# Antibody Fv replacements against Peptoniphilus antibiotic biosynthesis monooxygenase

Target, antibiotic biosynthesis monooxygenase from Peptoniphilus: MKFFTRKILTKENYNKALELLKELRDKSRLEQGCIYYDLYSDVDSPYTIIINEEWENLEFQQKHTQSEHFKRIVPLVAELVKEKSPLIRFDELKEIK

Starting Fv, numbered sequentially along each chain: VH: QVQLVQSGAEVKKPGSSVKVSCKASGGTSSDYIISWVRQAPGQGLEWMGWISFGYGITNYAQKFQGRVIITADESSNTAYMELNSLKSEDTAVYYCAKKIYDFDTGPGEGITFVDGIWGQGTMVTVSS VL: DIVLTQTPLSLPVSLGDQASISCRSSQSVQDSSGNTYLHWYLQKPGQSPKLLIYKVSNRASGVPDRFSGSGSGTDFTLKISRVEAEDLGVYFCSQDLRSSSKTFGAGTKLELK

The predicted pose of the binder on its target:
Amino acid sequence: MKFFTRKILTKENYNKALELLKELRDKSRLEQGCIYYDLYSDVDSPYTIIINEEWENLEFQQKHTQSEHFKRIVPLVAELVKEKSPLIRFDELKEIK
Amino acid sequence: QVQLVQSGAEVKKPGSSVKVSCKASGGTSSDYIISWVRQAPGQGLEWMGWISFGYGITNYAQKFQGRVIITADESSNTAYMELNSLKSEDTAVYYCAKKIYDFDTGPGEGITFVDGIWGQGTMVTVSS
Amino acid sequence: DIVLTQTPLSLPVSLGDQASISCRSSQSVQDSSGNTYLHWYLQKPGQSPKLLIYKVSNRASGVPDRFSGSGSGTDFTLKISRVEAEDLGVYFCSQDLRSSSKTFGAGTKLELK
Repeated sequence: MKFFTRKILTKENYNKALELLKELRDKSRLEQGCIYYDLYSDVDSPYTIIINEEWENLEFQQKHTQSEHFKRIVPLVAELVKEKSPLIRFDELKEIK
Repeated sequence: QVQLVQSGAEVKKPGSSVKVSCKASGGTSSDYIISWVRQAPGQGLEWMGWISFGYGITNYAQKFQGRVIITADESSNTAYMELNSLKSEDTAVYYCAKKIYDFDTGPGEGITFVDGIWGQGTMVTVSS
Repeated sequence: DIVLTQTPLSLPVSLGDQASISCRSSQSVQDSSGNTYLHWYLQKPGQSPKLLIYKVSNRASGVPDRFSGSGSGTDFTLKISRVEAEDLGVYFCSQDLRSSSKTFGAGTKLELK
């Protein structure tokens, strides 16, 4: 189960959101079922943080959304973004023969 | 059940400051995000800013930037709003409010953030 | 800032009447996934605001089903199917699409004729 989202911040809120998201990343990586939880910058959109995550299955991802660090950090980040945005689920890319 | 209790009414002179407290009690485990909103007599609602308890992160409405200081004491679950250089137009009821969240909405956008729990209000009167 | 315009500003009613209150936003309050961040509050005389409806049409806990919200785009409506005395007060719409720019409508006073 692969997920992607973009957090679009103001210049003022970027470092605040980045510090929150680093804590979320570090704690999420310790959860059972977390394959990866990674943060990226967007070369074409300054003050944007991309979250890319993979969980073994939906049950583990649902447990993640009930975790103490999720419930504590995600609402704070949502208040820092310019505009609320979705979590996007996607499938693994397949090689073209 | 989360409950917000604010400090009592205050009478202040122009040029002074006021510090209103908002204590959160009840409920469990989530970091509190507390907003401050004021209402002048007979007027509508005006958002002032918010604070997170655990991280001390603040955001202020542009109108109040430089005059308002919002702080929190995580150990006592109490937020504070200090408004400086008071004028008569700052006479208002000052409310604190806590965001409520809905994590179980079904489609992949399960989180709703709205000011759902409000304190009783604190009347601040500014007069000479 | 997103401006919310409520009409009417005063709505005189008799008990048992149906009431309808309009809120128009100066721009969309919808995010890229279709969530619409428009909410309704009731403030009774001498009380703090209380949440009635969130995200256009969802009733908050304990809100009677005579309250309903609807709308799309920039036009939103709160309806009360049968006004009771406890419904009297000032109704505010509110939006919080953007974290730095929460705004409220000016309010609609629901009062007895």

All structures and all gains, losses and ties below were computed, not measured.

## Trial 1: heavy Tyr55→Ser and Gly108→Pro

Adding heavy Tyr55→Ser and Gly108→Pro was predicted to make little difference to binding. Neither this variant nor the starting design could be placed reliably on the target, so no contacts explained the tie. The starting design remained the current lead.

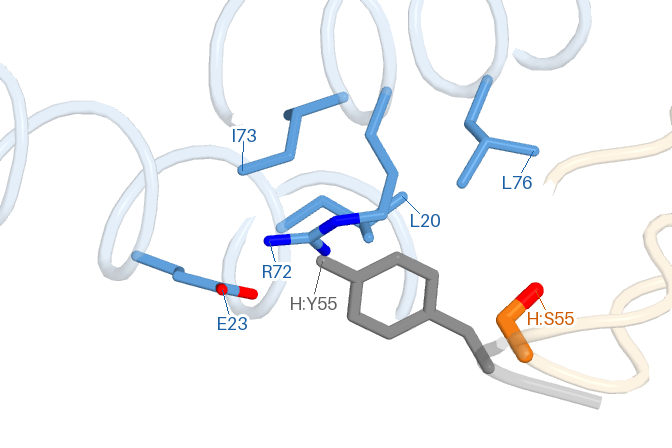
Heavy Tyr55→Ser (old side chain gray, new orange) with target Leu20, Glu23, Arg72 and Leu76 (blue). Throughout, dashed lines are the polar contacts of just the one model drawn; a bond that most other predictions lack is treated as absent in the text.

## Trial 2: heavy Asp31→Lys and Ile111→Leu

The heavy Asp31→Lys, Ile111→Leu variant was predicted to engage the target more strongly and became the current lead. A defined binding mode emerged, with heavy Lys31 in CDR-H1 against target Arg72 and heavy Leu111 in CDR-H3 against target Phe70. Leucine plausibly suited that aromatic neighbour, but neither replacement was tested alone.

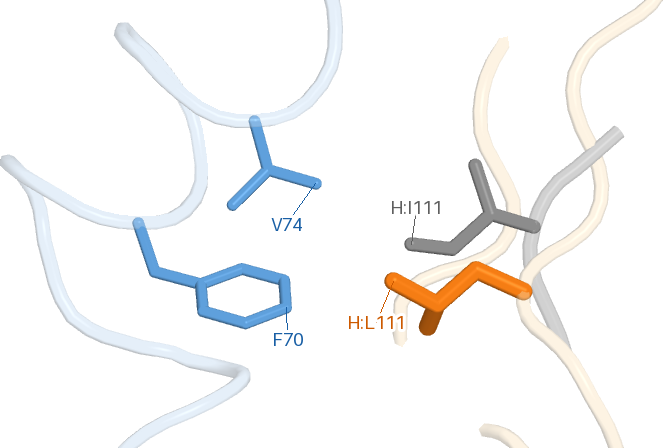
Heavy Ile111→Leu with target Phe70 and Val74.

## Trial 3: light Asp31→Glu and Lys102→Met

For light Asp31→Glu with Lys102→Met, the prediction was far worse binding, and both were dropped. In the current lead, light Asp31 rested on target Pro86, and light Lys102 in CDR-L3 formed a salt bridge with target Glu79. The variant had no reliable placement, possibly because neutral methionine could not maintain that charge pair.

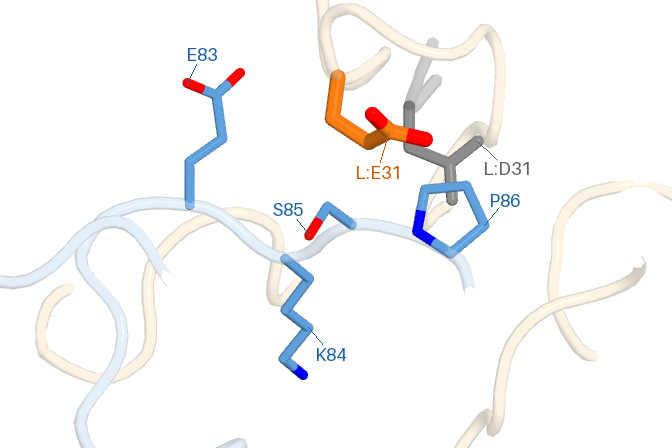
Light Asp31→Glu with target Glu83, Lys84, Ser85 and Pro86.

## Trial 4: heavy Phe113→Asn and light Leu97→Tyr

With heavy Phe113→Asn and light Leu97→Tyr, predicted affinity improved, and both were carried forward. Heavy Phe113 had lain against target Pro75 and Ala78, whereas asparagine hydrogen-bonded to target Glu79 and Lys84. Light Tyr97 kept leucine's contact with target Glu83 and backbone bond to Lys84, adding a hydrogen bond to the former and packing on the latter. Polar groups seemed to suit this charged patch, although heavy Leu111 lost contact with target Phe70.

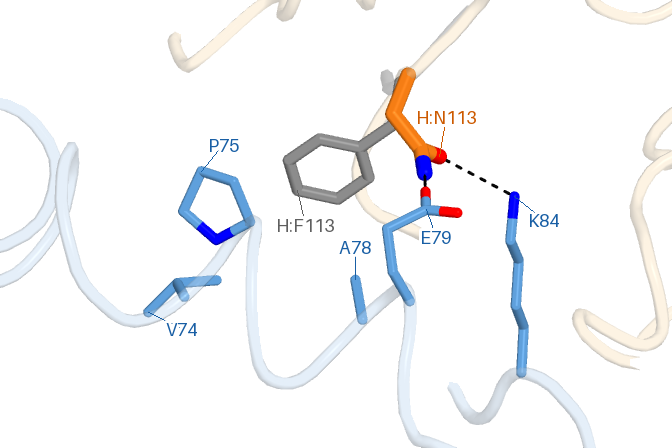
Heavy Phe113→Asn with target Pro75, Ala78, Glu79 and Lys84.

## Trial 5: light Ser33→Thr and Tyr37→Arg

Adding light Ser33→Thr and Tyr37→Arg was expected to make binding much weaker, so neither was kept. These CDR-L1 positions had contacted target Pro86 and Lys84, respectively, and the variant lacked a dependable binding mode. Arginine may have been repelled by the lysine, or branched threonine may have crowded the proline.

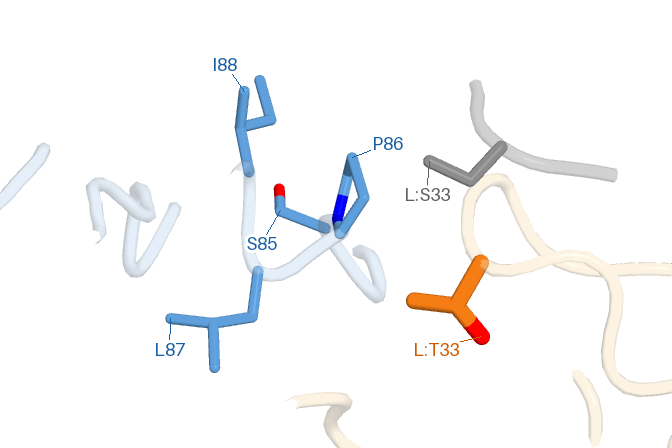
Light Ser33→Thr with target Ser85, Pro86, Leu87 and Ile88.

## Trial 6: heavy Phe103→Gln, Asp104→Gly, Glu109→Leu and light Lys102→Ile

The variant with heavy Phe103→Gln, Asp104→Gly, Glu109→Leu and light Lys102→Ile was modelled as engaging the target less strongly and was set aside. Heavy position 103 traded aromatic packing on target Phe70, Lys71 and Pro75 for packing and a hydrogen bond at target Thr65. Heavy position 104 lost its hydrogen bond to target Gln66, while heavy 109 stayed peripheral.

The salt bridge from light 102 to target Glu79 disappeared, as did light Arg98's contact with target Glu83. New packing between heavy Tyr101 and target Phe70 apparently did not compensate.

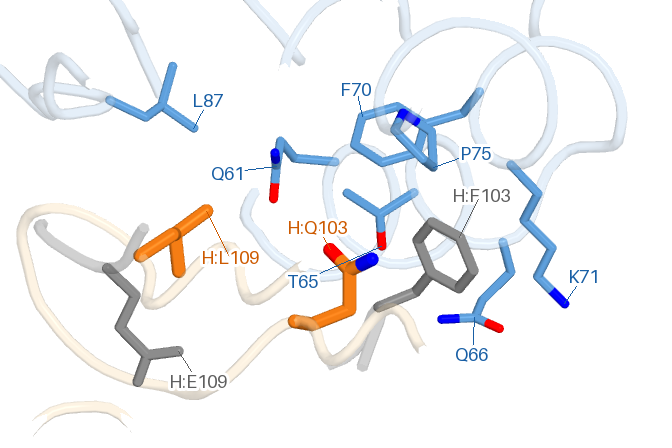
Heavy Phe103→Gln and Glu109→Leu with target Thr65, Phe70, Lys71, Pro75 and Leu87.

## Trial 7: heavy Tyr101→Trp and light Ser33→Leu

For heavy Tyr101→Trp with light Ser33→Leu, computed binding came out about the same, and the current lead stood. Tryptophan kept tyrosine's contact with target Pro75 and also reached Val74, while leucine sat on target Pro86 as serine had. The extra bulk seemed merely tolerated.

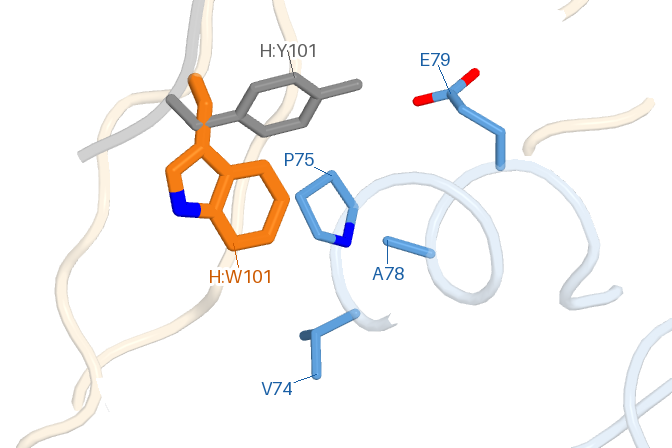
Heavy Tyr101→Trp with target Val74, Pro75, Ala78 and Glu79.

## Trial 8: heavy Trp50→Ser, light Asn35→Tyr and Tyr37→Trp

With heavy Trp50→Ser plus light Asn35→Tyr and Tyr37→Trp, predicted affinity diminished, and none was retained. Heavy Trp50 in CDR-H2 had covered target Glu79 and Leu80, whereas serine only hydrogen-bonded to Glu79. Light Trp37 still met target Lys84, and light position 35 lost a faint contact with target Pro86.

Heavy Ile57 and Asn59 picked up target Glu79, but heavy Ile33, Pro107 and Asn113 lost interactions with target Leu76, Arg89 and Glu79, respectively. Removing the large ring may have unsettled the surrounding interface.

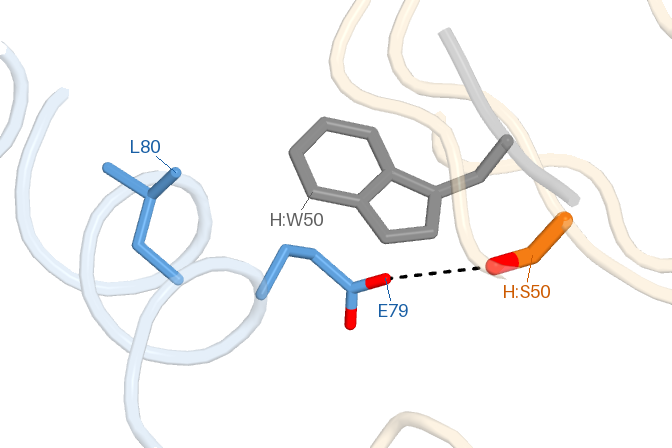
Heavy Trp50→Ser with target Glu79 and Leu80.

## Trial 9: heavy Glu109→Gly and light Lys102→Arg

Adding heavy Glu109→Gly and light Lys102→Arg was predicted to tighten binding, and this variant became the current lead. Glutamate had only grazed target Pro86 and Leu87, but glycine formed a backbone-to-backbone hydrogen bond with Leu87, perhaps helped by its flexibility. Arginine preserved the salt bridge to target Glu79. Light Ser99 also exchanged a hydrogen bond to the backbone of target Val81 for one to target Lys84.

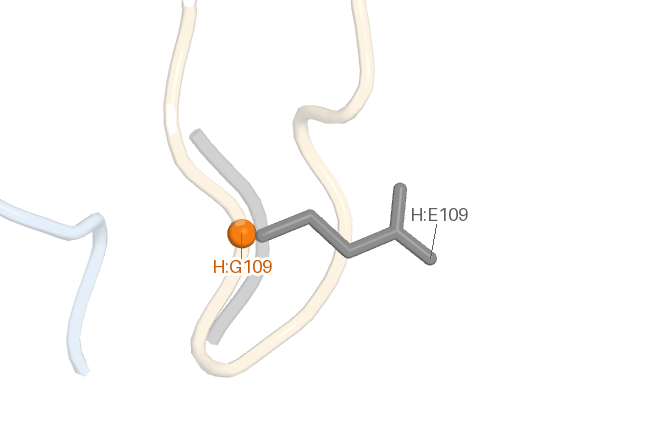
Heavy Glu109→Gly, with no target residue near enough to draw.

## Trial 10: heavy Ile57→Ala and light Asn35→Asp

The heavy Ile57→Ala, light Asn35→Asp variant was predicted to engage the target far less strongly and was discarded. It could not be positioned with confidence. Heavy Ile57 had only brushed target Lys16, Leu20, Leu76 and Leu80, and light Asn35 had scarcely reached target Pro86, so the contacts did not explain so large a loss.

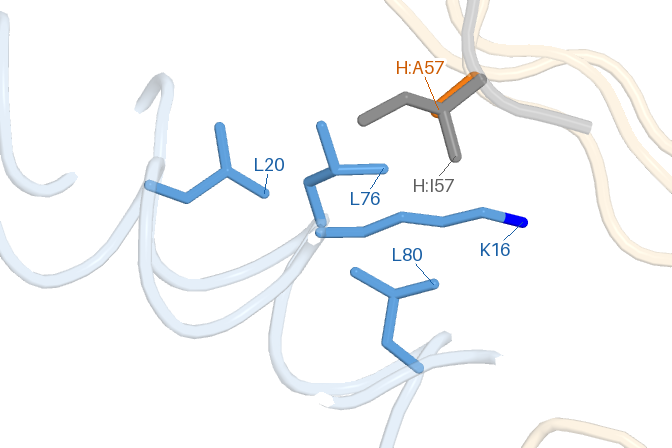
Heavy Ile57→Ala, overlaid on the earlier design's pose, with target Lys16, Leu20, Leu76 and Leu80.

## Trial 11: heavy Lys99→Ile, Thr105→Pro, Pro107→Arg and light Arg98→Gln

For heavy Lys99→Ile, Thr105→Pro and Pro107→Arg with light Arg98→Gln, the prediction was better binding, and all four were kept. Heavy Ile99 pressed against target Glu79, which lysine had hardly reached. Heavy 105, heavy 107 and light 98 loosened or lost their contacts with target Thr65, Arg89 and Glu83, respectively.

The benefit may have been indirect. Heavy Trp50 and the backbone of heavy Leu111 gained hydrogen bonds to target Glu79 and Lys84, respectively, and light Asp96 no longer sat near the like charge of target Glu79. Heavy Phe103 swapped target Lys71 for Leu87, while heavy Gly108 lost its backbone bond to that leucine.

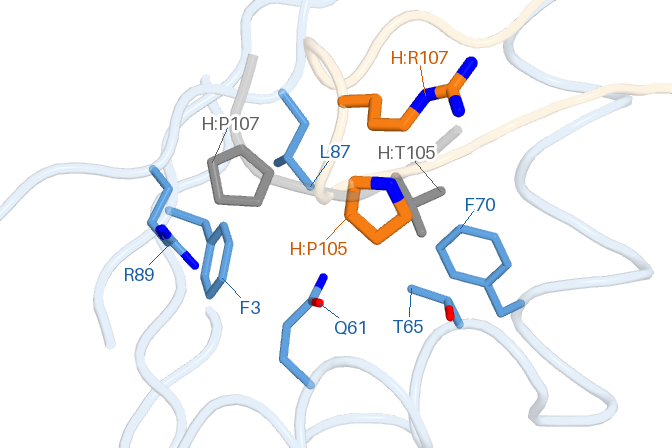
Heavy Thr105→Pro and Pro107→Arg with target Gln61, Thr65, Leu87 and Arg89.

## Trial 12: heavy Ile100→Asp and light Val56→Gly

With heavy Ile100→Asp and light Val56→Gly, predicted affinity was roughly retained, and the current lead was unchanged. Neither position contacted the target consistently before or after, which probably accounted for the tie.

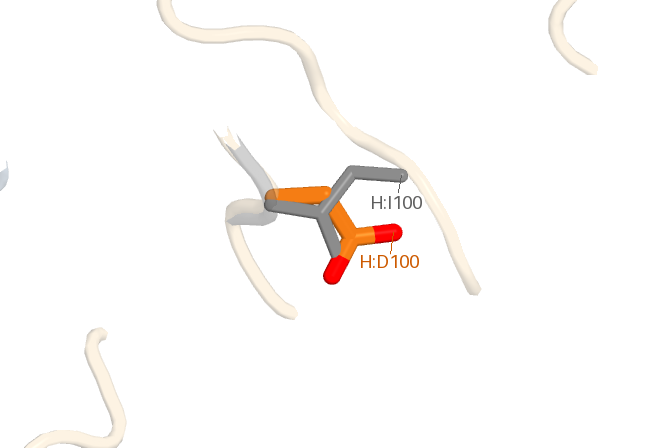
Heavy Ile100→Asp, with no target residue near enough to draw.

## Trial 13: heavy Lys31→Tyr, Phe53→Val and Asp115→Phe

Adding heavy Lys31→Tyr, Phe53→Val and Asp115→Phe was expected to make binding tighter, and all three entered the current lead. Tyrosine lay against target Arg72 as lysine had, and the other two positions had no lasting target contact in either design. Heavy Leu111 gained packing on target Pro75, while target Glu79 lost its hydrogen bond from heavy Trp50 and its contact with heavy Ile99. These shifts did not clearly explain the gain.

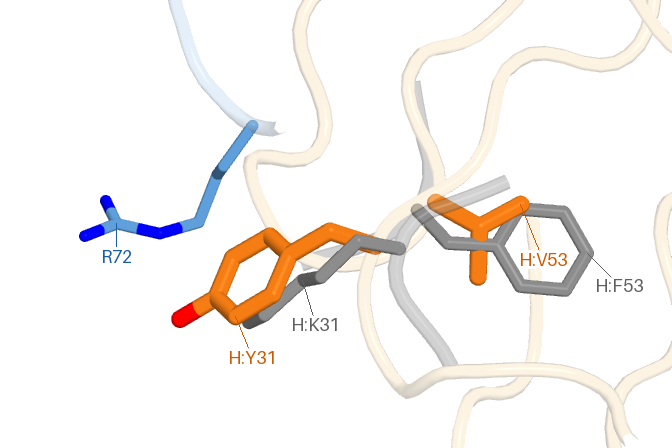
Heavy Lys31→Tyr and Phe53→Val with target Arg72.

## Trial 14: heavy Ile57→Leu and Gly108→Asn

The heavy Ile57→Leu, Gly108→Asn variant was modelled as engaging the target about as strongly as the current lead and was not adopted. Leucine kept the contact with target Leu20 and added Lys16, while asparagine, like glycine, only skimmed target Pro86 and Leu87. Heavy Pro105 settled against target Thr65, without evident benefit.

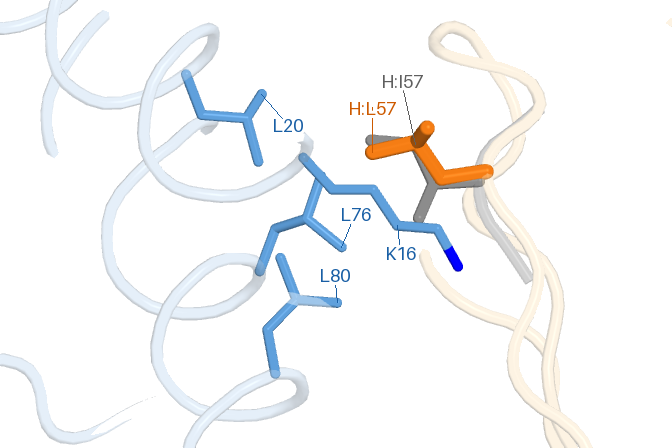
Heavy Ile57→Leu with target Lys16, Leu20, Leu76 and Leu80.

## Trial 15: heavy Tyr31→Asp and Leu111→Ile

For heavy Tyr31→Asp with Leu111→Ile, computed binding was about the same, and the current lead stayed. Aspartate still lay against target Arg72. Isoleucine kept the contact with target Val74 and the backbone bond to Lys84 but traded Pro75 for Ala78, while heavy Ile33 took up target Pro75. Both replacements restored starting residues, suggesting that the gain in trial 2 depended on the surrounding sequence.

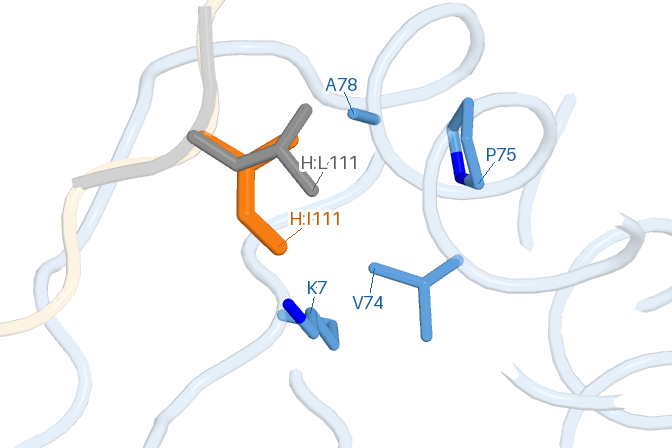
Heavy Leu111→Ile with target Val74, Pro75 and Ala78.

## The resulting design and the target's preferences

The best design came from trial 13, with far better predicted binding than the start: VH: QVQLVQSGAEVKKPGSSVKVSCKASGGTSSYYIISWVRQAPGQGLEWMGWISVGYGITNYAQKFQGRVIITADESSNTAYMELNSLKSEDTAVYYCAKIIYDFDPGRGGGLTNVFGIWGQGTMVTVSS VL: DIVLTQTPLSLPVSLGDQASISCRSSQSVQDSSGNTYLHWYLQKPGQSPKLLIYKVSNRASGVPDRFSGSGSGTDFTLKISRVEAEDLGVYFCSQDYQSSSRTFGAGTKLELK

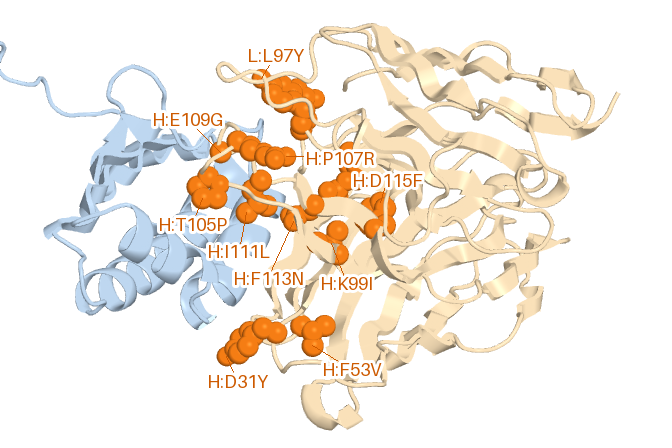
The final complex, with the target pale blue, the binder pale orange and side chains differing from the start as orange spheres.

The predictions favored polar partners for target Glu79, Glu83 and Lys84: a positive side chain at light 102, asparagine at heavy 113, tyrosine at light 97 and a salt-bridging aspartate at light 96. On the target's helices they favored aromatic and aliphatic cover, with heavy Trp50 on Leu76 and Leu80, heavy Phe103 on Phe70, and leucine or isoleucine at heavy 57 and 111. Heavy Tyr55 hydrogen-bonded to target Glu23 and Arg72, and glycine at heavy 109 paired with the backbone of target Leu87.

They disfavored variants that neutralized light 102, removed the ring at heavy 50 or 103, put arginine at light 37, or combined alanine at heavy 57 with aspartate at light 35. Because replacements always came in groups, each single-position preference remained an inference.